A binder for this site on UPF0235 protein HS1_000562, from Thermodesulfobacteriota, faced a mixed chemical problem. Nonpolar side chains projected from the target's strands, while lysines and exposed backbone groups lay around them. Covering the first meant displacing water near the second, which can be costly unless the binder supplies polar partners in return.

The target sequence was: MPLQEAKKGVVIKVKVQPKAQQDEILGIKGGRLRLRVKAPPQNGKANQACISLLAKIMGITKKEIKLISGAKAREKMFFIQNMKLDDLKEKLGIP

The starting design, a helical minibinder of 64 residues, was: LEELFEEFLMSEENDSEMLERILRYYREYGDEEELSGVIEVFEYIYEEDGDDVEELERVIEEAQ

Structure prediction before any mutation:
Amino acid sequence: MPLQEAKKGVVIKVKVQPKAQQDEILGIKGGRLRLRVKAPPQNGKANQACISLLAKIMGITKKEIKLISGAKAREKMFFIQNMKLDDLKEKLGIP
Amino acid sequence: LEELFEEFLMSEENDSEMLERILRYYREYGDEEELSGVIEVFEYIYEEDGDDVEELERVIEEAQ
Repeated sequence: MPLQEAKKGVVIKVKVQPKAQQDEILGIKGGRLRLRVKAPPQNGKANQACISLLAKIMGITKKEIKLISGAKAREKMFFIQNMKLDDLKEKLGIP
Repeated sequence: LEELFEEFLMSEENDSEMLERILRYYREYGDEEELSGVIEVFEYIYEEDGDDVEELERVIEEAQ
């Protein structure tokens, strides 16, 4: 399960494929939400692309999403401010 | 790194000792982007709970 309810928000665990053809959310594998982003992995570009993609899908602003782990890794963890677990499950199509 | 932050988020209280340990860990082993993100999350949580933001700022300064 890639989502975890926390104080005042939700933690989401992802695995990112950089330098992809499209920004897209794939599905859940190995307890992580799989993401593809066009951006290269260097200089925080993939991190920003992940934040932008997640914000778009969730219908929230980028400032409500903070990277808390995995800045230089494909496996990343983000904190989503002011989000309820059930609402995020619904937005991502997770039962 | 992730385990320590998750422990704080699962706690019912905003314990300044735990916060300080987390920030020191992120400063020593974390990336600057991760540290910045964690600090912003802590600031957000303290403001939403109406907790002592002054104490949070002091702990953040000491961890730098």

All structures and binding effects described here were computed with a model, not measured.

At the start, the binder's Phe5, Leu9, Val38 and Val41 covered the target's Ile68 and Phe79, and acidic side chains met the surrounding lysines. Each candidate was made from the best design so far, the incumbent, and compared with it.

With the binder mutations Phe5 to Tyr, Leu9 to Tyr and Glu34 to His, binding was expected to fall far below that of the starting design. Phe5 and Leu9, in helix 1, had supplied nonpolar contacts, while Glu34, in helix 3, had hydrogen-bonded to the backbone of the target's Gly70 and Ala71. The candidate could not be placed reliably on the target, and no single mutation could be blamed.

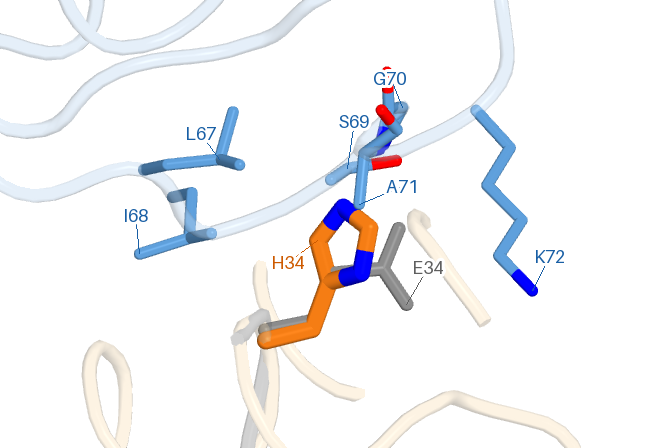
Glu34 to His, laid onto the earlier pose beside target Leu67 through Lys72, with the old side chain gray, the new one orange and target residues blue. Throughout, dashed lines are the polar contacts of just the one model drawn; only those that persist from model to model count as bonds in the text.

In the modelled complex, Glu2 to Asp with Glu40 to Lys was an affinity-neutral change, and the incumbent stayed. The shorter Asp2, in helix 1, lost a salt bridge to target Arg32 and a hydrogen bond to Ser69. In helix 3, Lys40 replaced a salt bridge to target Lys66 with a like charge. Either those bridges mattered little or new contacts with target Lys7 and Lys8 compensated.

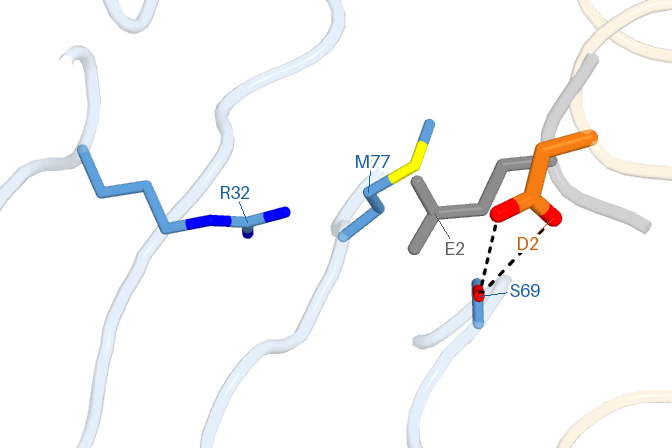
Glu2 to Asp, with target Arg32, Ser69 and Met77.

The next candidate carried Glu6 to Gln and Leu9 to His in helix 1, and its predicted binding was on par with the incumbent's. Gln6 gave up the salt bridge to target Lys13, which the binder's Glu2 took over. His9 lost contact with target Phe79 but still hydrogen-bonded to the Lys7 backbone. Neither mutation was kept.

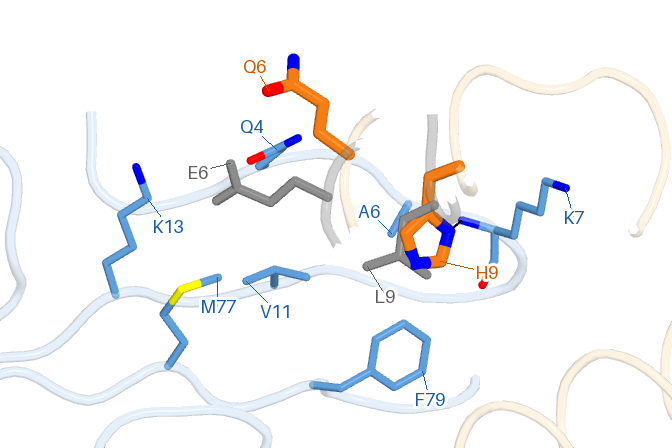
Leu9 to His and Glu6 to Gln, with target Ala6, Lys7, Lys13, Met77 and Phe79.

Comparing Glu34 to Asp, Glu48 to Gln and Asp49 to Glu together against the incumbent gave a predicted tie, so none was adopted. Although shorter, Asp34 still reached the backbone of target Gly70 and Ala71. In the loop after helix 3, Gln48 and Glu49 both rested against target Lys8, without the salt bridge that Asp49 had made.

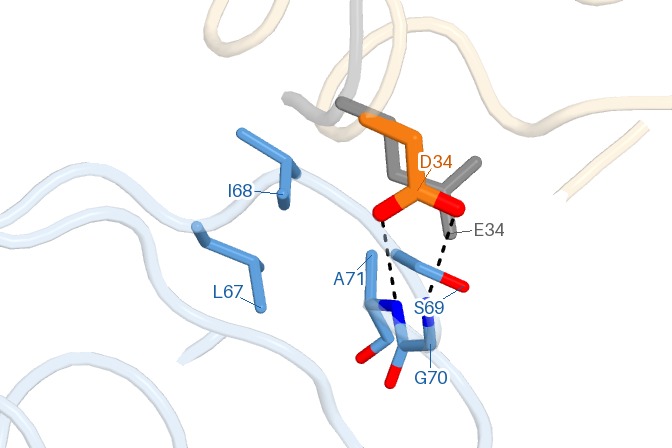
Glu34 to Asp, with target Leu67 through Ala71.

The binder with Phe8 to Glu and Glu34 to Gln was predicted to underperform the incumbent badly. No dependable complex emerged. Phe8, in helix 1, had bonded to target Lys7 through its own backbone, so its ring may have served mainly the binder's fold. Gln34 kept glutamate's length but lacked the charge that suits backbone NH groups. Either loss could have been responsible.

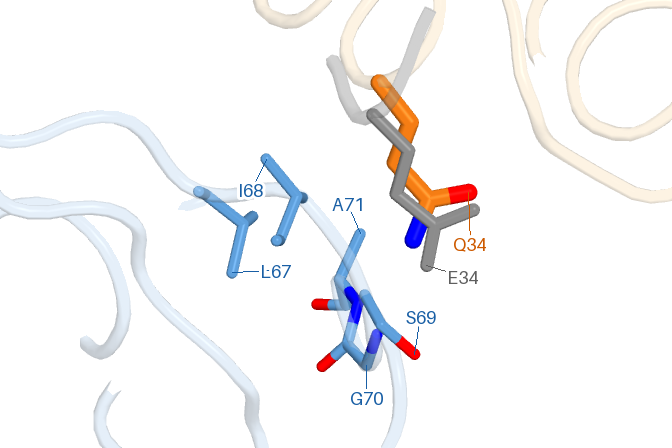
Glu34 to Gln, laid onto the earlier pose beside target Leu67 through Ala71.

Introduced together, Asn14 to Gln and Glu34 to Arg were a large setback for computed binding. The binder's loop residue Asn14 had hydrogen-bonded to target Lys7, but the new contacts were too uncertain to read. A long cation plausibly fitted poorly where a carboxylate had met the target's backbone, although this pair did not isolate that effect.

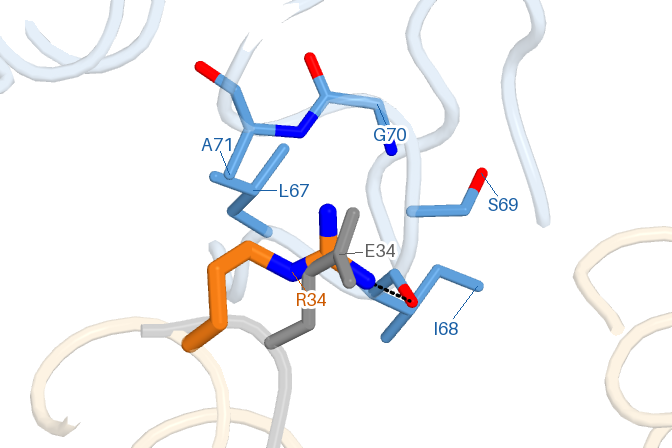
Glu34 to Arg, with target Leu67 through Ala71.

With Glu48 to Asp alone, binding was expected to increase, and this candidate became the incumbent. Glu48 had merely lain against target Lys8, whereas Asp48 formed a salt bridge with it, suggesting that the shorter side chain placed the same charge better. Elsewhere, the binder gained packing against target Val11, Ile68 and Phe79 and lost hydrogen bonds to Ser69 and Lys7.

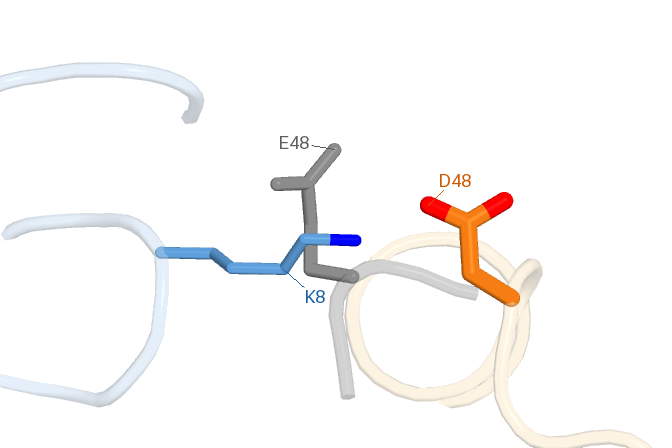
Glu48 to Asp beside target Lys8, with the old binder laid onto the new pose.

For the modelled complex, Glu2 to Trp was an affinity-reducing change. The indole reached the target's Val11, Ile68 and Met77, but the salt bridge to Arg32 disappeared. The binder's Glu6 also lost its bridge to target Lys13, and Phe5 left target Phe79. The bulky ring apparently gained its contacts at its neighbours' expense.

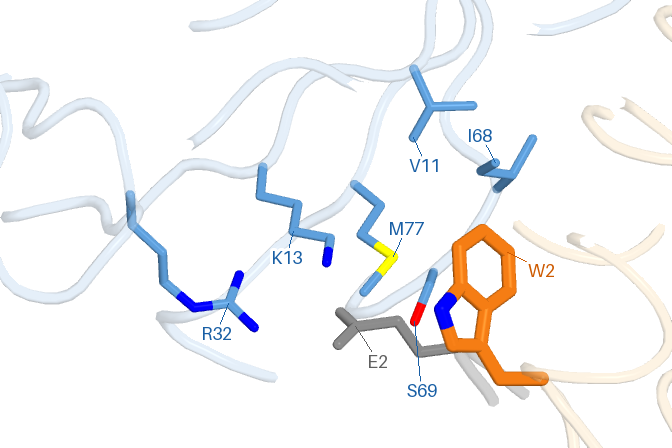
Glu2 to Trp, with target Val11, Lys13, Arg32, Ile68 and Met77.

Tyr44 to Phe, in helix 3, was assessed next, and its predicted binding equalled that of the incumbent, which was retained. Removing the hydroxyl removed side-chain hydrogen bonds to the backbone of target Lys8 and Asn82. The ring still lay against target Lys8, Phe79 and Gln81, so packing seemed to be this side chain's main contribution.

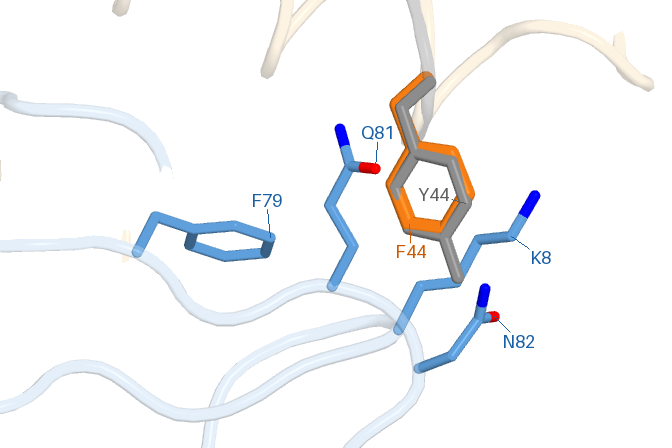
Tyr44 to Phe, with target Lys8, Phe79, Gln81 and Asn82.

When Glu6 to Met with Tyr44 to Phe was set against the incumbent, the predicted advantage went to the incumbent. Phe44 behaved as it had alone, pointing to Met6 as the cost in this background. Methionine traded the salt bridge with target Lys13 for packing against Gln4 and Val11, and the binder's Glu2 lost its bridge to target Arg32 as well.

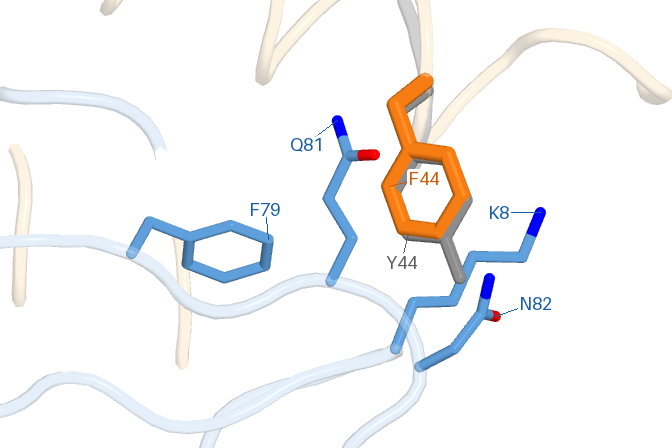
Tyr44 to Phe in the double mutant, with target Lys8, Phe79, Gln81 and Asn82.

The binder with Glu40 to Asp matched the incumbent in computed binding and was set aside. Both acids leaned on target Lys66 and formed a salt bridge with it. The flexible lysine could presumably accommodate either length.

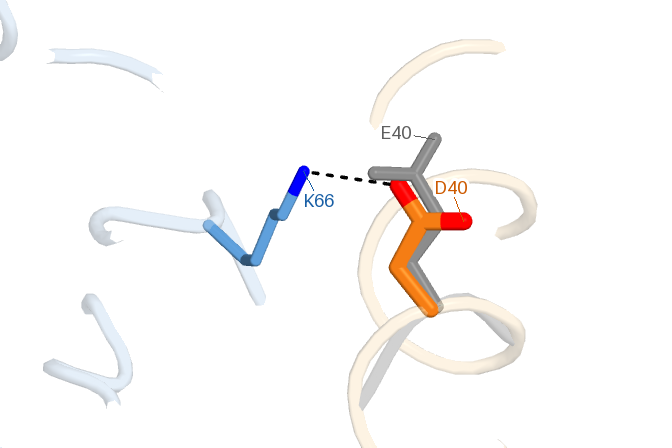
Glu40 to Asp, with target Lys66.

Introduced as a pair, Tyr44 to Phe and Ala63 to Val improved predicted binding, and both were carried forward. Phe44 packed as before, and the binder's Phe5 gained contact with target Val11. Because Phe44 alone had been neutral, Val63 appeared to make the difference, alone or in combination. Yet it sat in helix 4 without lasting target contact, so any benefit was probably indirect.

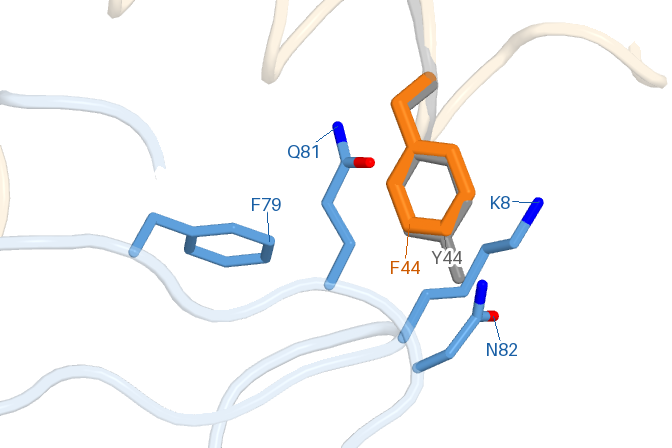
Tyr44 to Phe, shown among target Lys8, Phe79, Gln81 and Asn82.

Once Glu2 to Asp and Glu34 to Asp were combined, binding was expected to drop sharply below the incumbent's. Asp2 exchanged the bridge to target Arg32 for a hydrogen bond to Ser69. Asp34 kept its bonds to the target backbone but no longer packed against Ala71, and the binder's Phe5 lost target Val11 and Phe79. Each mutation had appeared in a neutral candidate earlier, so their effects evidently depended on context.

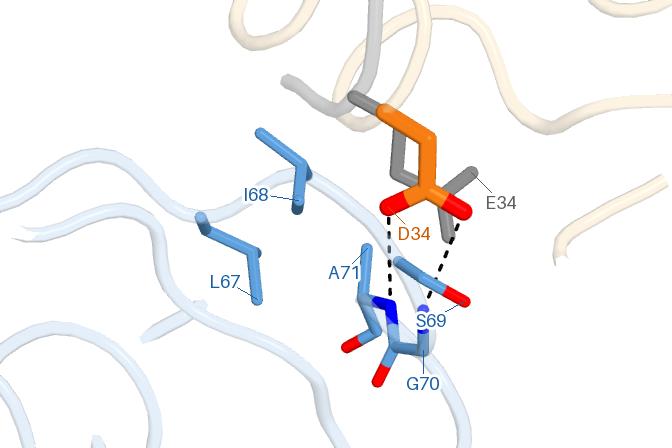
Glu34 to Asp, beside the target segment from Leu67 to Ala71.

In the predicted complex, Glu12 to Ile with Glu34 to Leu was a strongly affinity-reducing change. Ile12, in a binder loop, made a new contact with target Ala6. Leu34 fitted against target Leu67, Ile68, Ser69 and Ala71, but its hydrocarbon side chain could not hydrogen-bond to Gly70 and Ala71. Covering those backbone groups without satisfying them was a likely penalty.

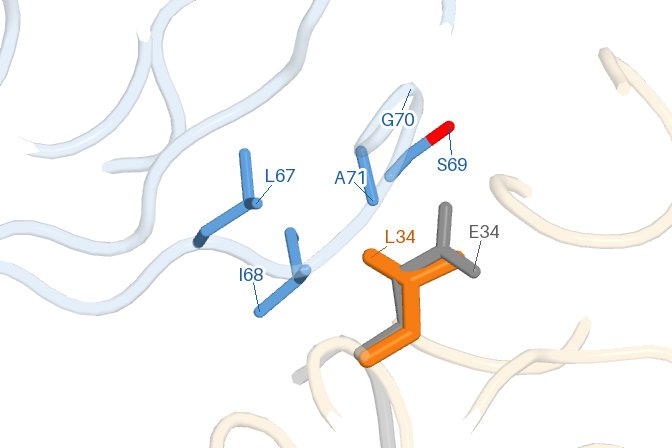
Glu34 to Leu, with target Leu67 through Ala71.

Another candidate combined Glu2 to Ala, Glu6 to Met and Leu35 to Tyr, and its modelled binding was stronger than the incumbent's, so all three were kept. Ala2 still touched target Met77, and Met6 spread over target Gln4, Val11 and Met77. The bridges to target Arg32 and Lys13 were gone, but the binder's Phe8 and Leu9 gained backbone hydrogen bonds with target Lys7. Met6, unfavourable earlier, may have suited a small, uncharged neighbour. Alternatively, Tyr35, in helix 3 with no persistent target contact, may have helped indirectly.

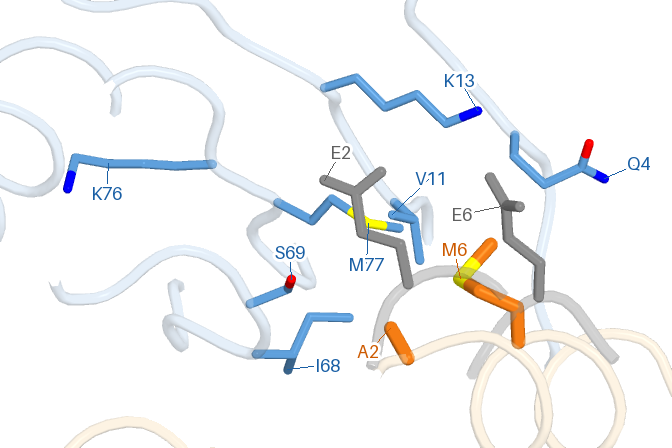
Glu6 to Met and Glu2 to Ala, with target Gln4, Val11, Lys13 and Met77.

Glu7 to Arg with Ser16 to Pro, weighed against the new incumbent, produced a tie in computed binding and was not retained. These binder positions, in helices 1 and 2, did not steadily engage the target before or after mutation, which probably explained their tolerance of such different chemistry.

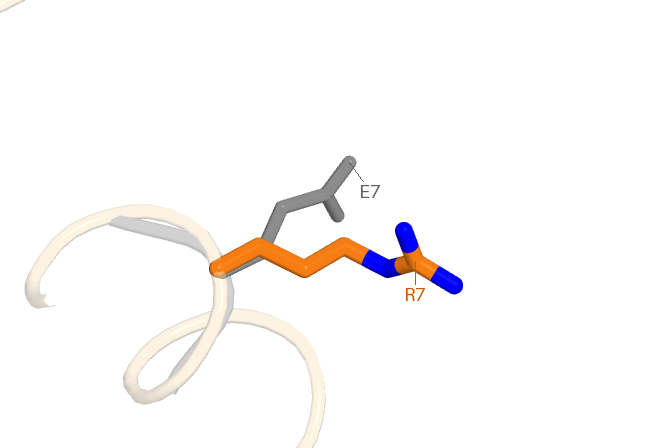
Glu7 to Arg, with no target residue near enough to be drawn.

The binder with Glu47 to Gln was predicted to match the incumbent, which remained in place. Neutralizing this helix 3 residue removed a salt bridge to target Lys8. The binder's Asp48 still paired with that lysine, perhaps making another acid redundant.

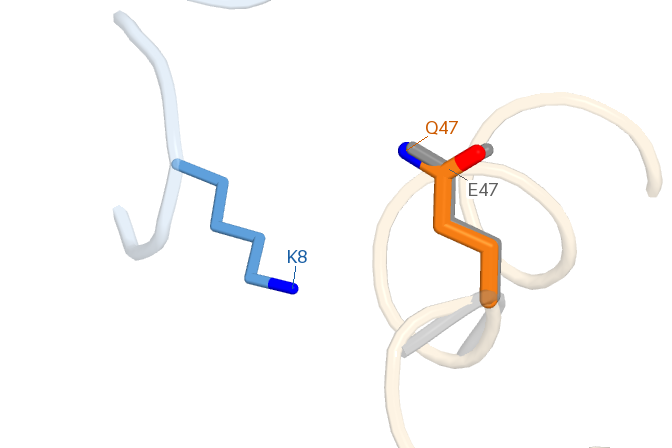
Glu47 to Gln, with target Lys8.

Placed in the incumbent, Glu13 to Leu, Tyr26 to Phe and Glu33 to Ile were a severe setback for predicted binding. Each position lost a hydrogen bond: the loop backbone at Glu13 to target Lys7, Tyr26 in helix 2 to the backbone of target Ile68, and Glu33 in helix 3 to target Asn47. The nonpolar replacements only grazed the target, apparently offering little in return, though their separate costs were unknown.

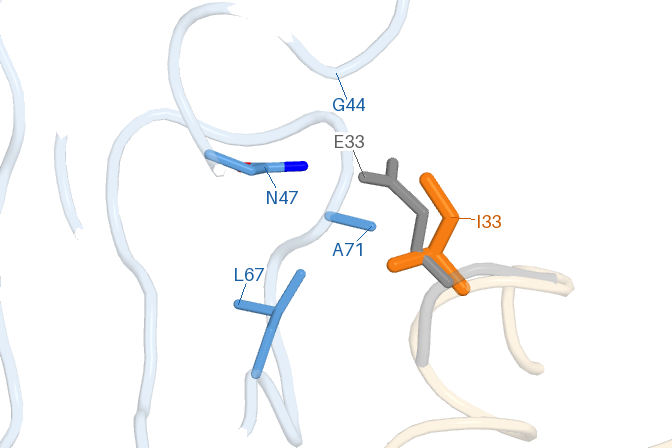
Glu33 to Ile, with target Gly44, Asn47, Leu67 and Ala71.

With Ile45 to Tyr, in helix 3, binding was expected to decrease greatly relative to the incumbent. Ile45 had rested against target Lys7. Tyrosine also reached target Lys8 and Phe79 and hydrogen-bonded with Lys8, but the binder's Phe8 and Ser11 lost their hydrogen bonds to target Lys7. The larger ring probably disturbed an arrangement worth more than the contacts it added.

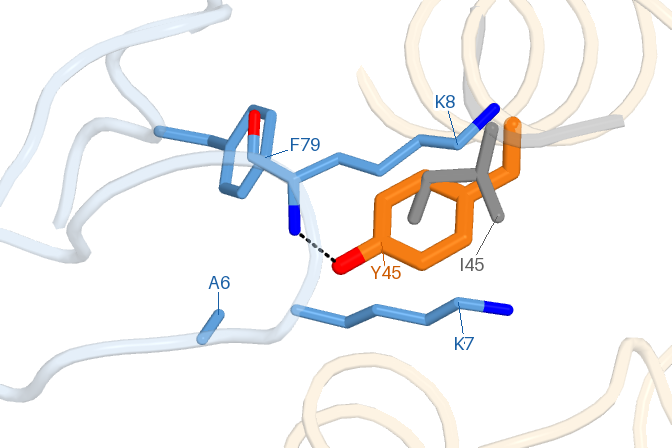
Ile45 to Tyr, with target Ala6, Lys7, Lys8 and Phe79.

The best design overall carried Glu2 to Ala, Glu6 to Met, Leu35 to Tyr, Tyr44 to Phe, Glu48 to Asp and Ala63 to Val. Its interface was modelled with confidence, and its predicted binding was far better than that of the starting design.

Its sequence was: LAELFMEFLMSEENDSEMLERILRYYREYGDEEEYSGVIEVFEFIYEDDGDDVEELERVIEEVQ

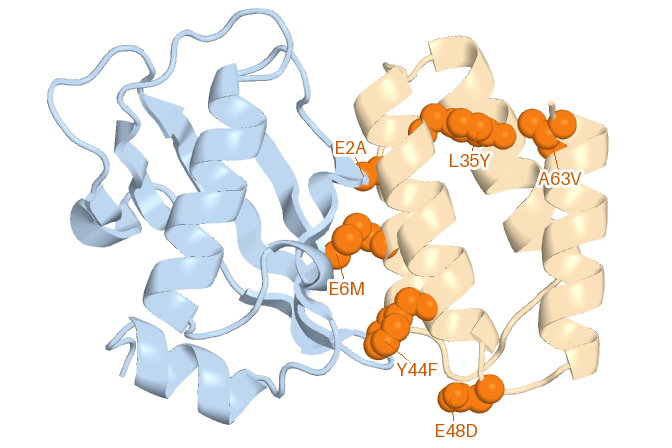
The final complex, with the target pale blue, the binder pale orange and side chains that differ from the start as orange spheres.

Taken together, the predictions favoured a nonpolar centre with well-placed polar partners at its rim. The binder's Phe5 and Val38 covered target Ile68, while Leu9, Val41 and an aromatic ring at position 44, with no need for a hydroxyl, covered target Phe79. Near target Met77, a small Ala2 and a flexible Met6 were favoured as a set with Tyr35. At the rim, glutamate at binder position 34 was the most dependable partner for the backbone of target Gly70 and Ala71, and aspartate at position 48 suited target Lys8. The binder's Tyr26 and Glu33, and its hydrogen bonds around target Lys7, also appeared worth preserving, whereas the charges at positions 40 and 47 seemed dispensable.

The predictions disfavoured every candidate that lacked a carboxylate at binder position 34, although each also carried other mutations. They likewise argued against replacing several hydrogen-bonding residues with nonpolar ones, and against large aromatics at binder positions 2 and 45, where added contacts came with the loss of neighbouring ones.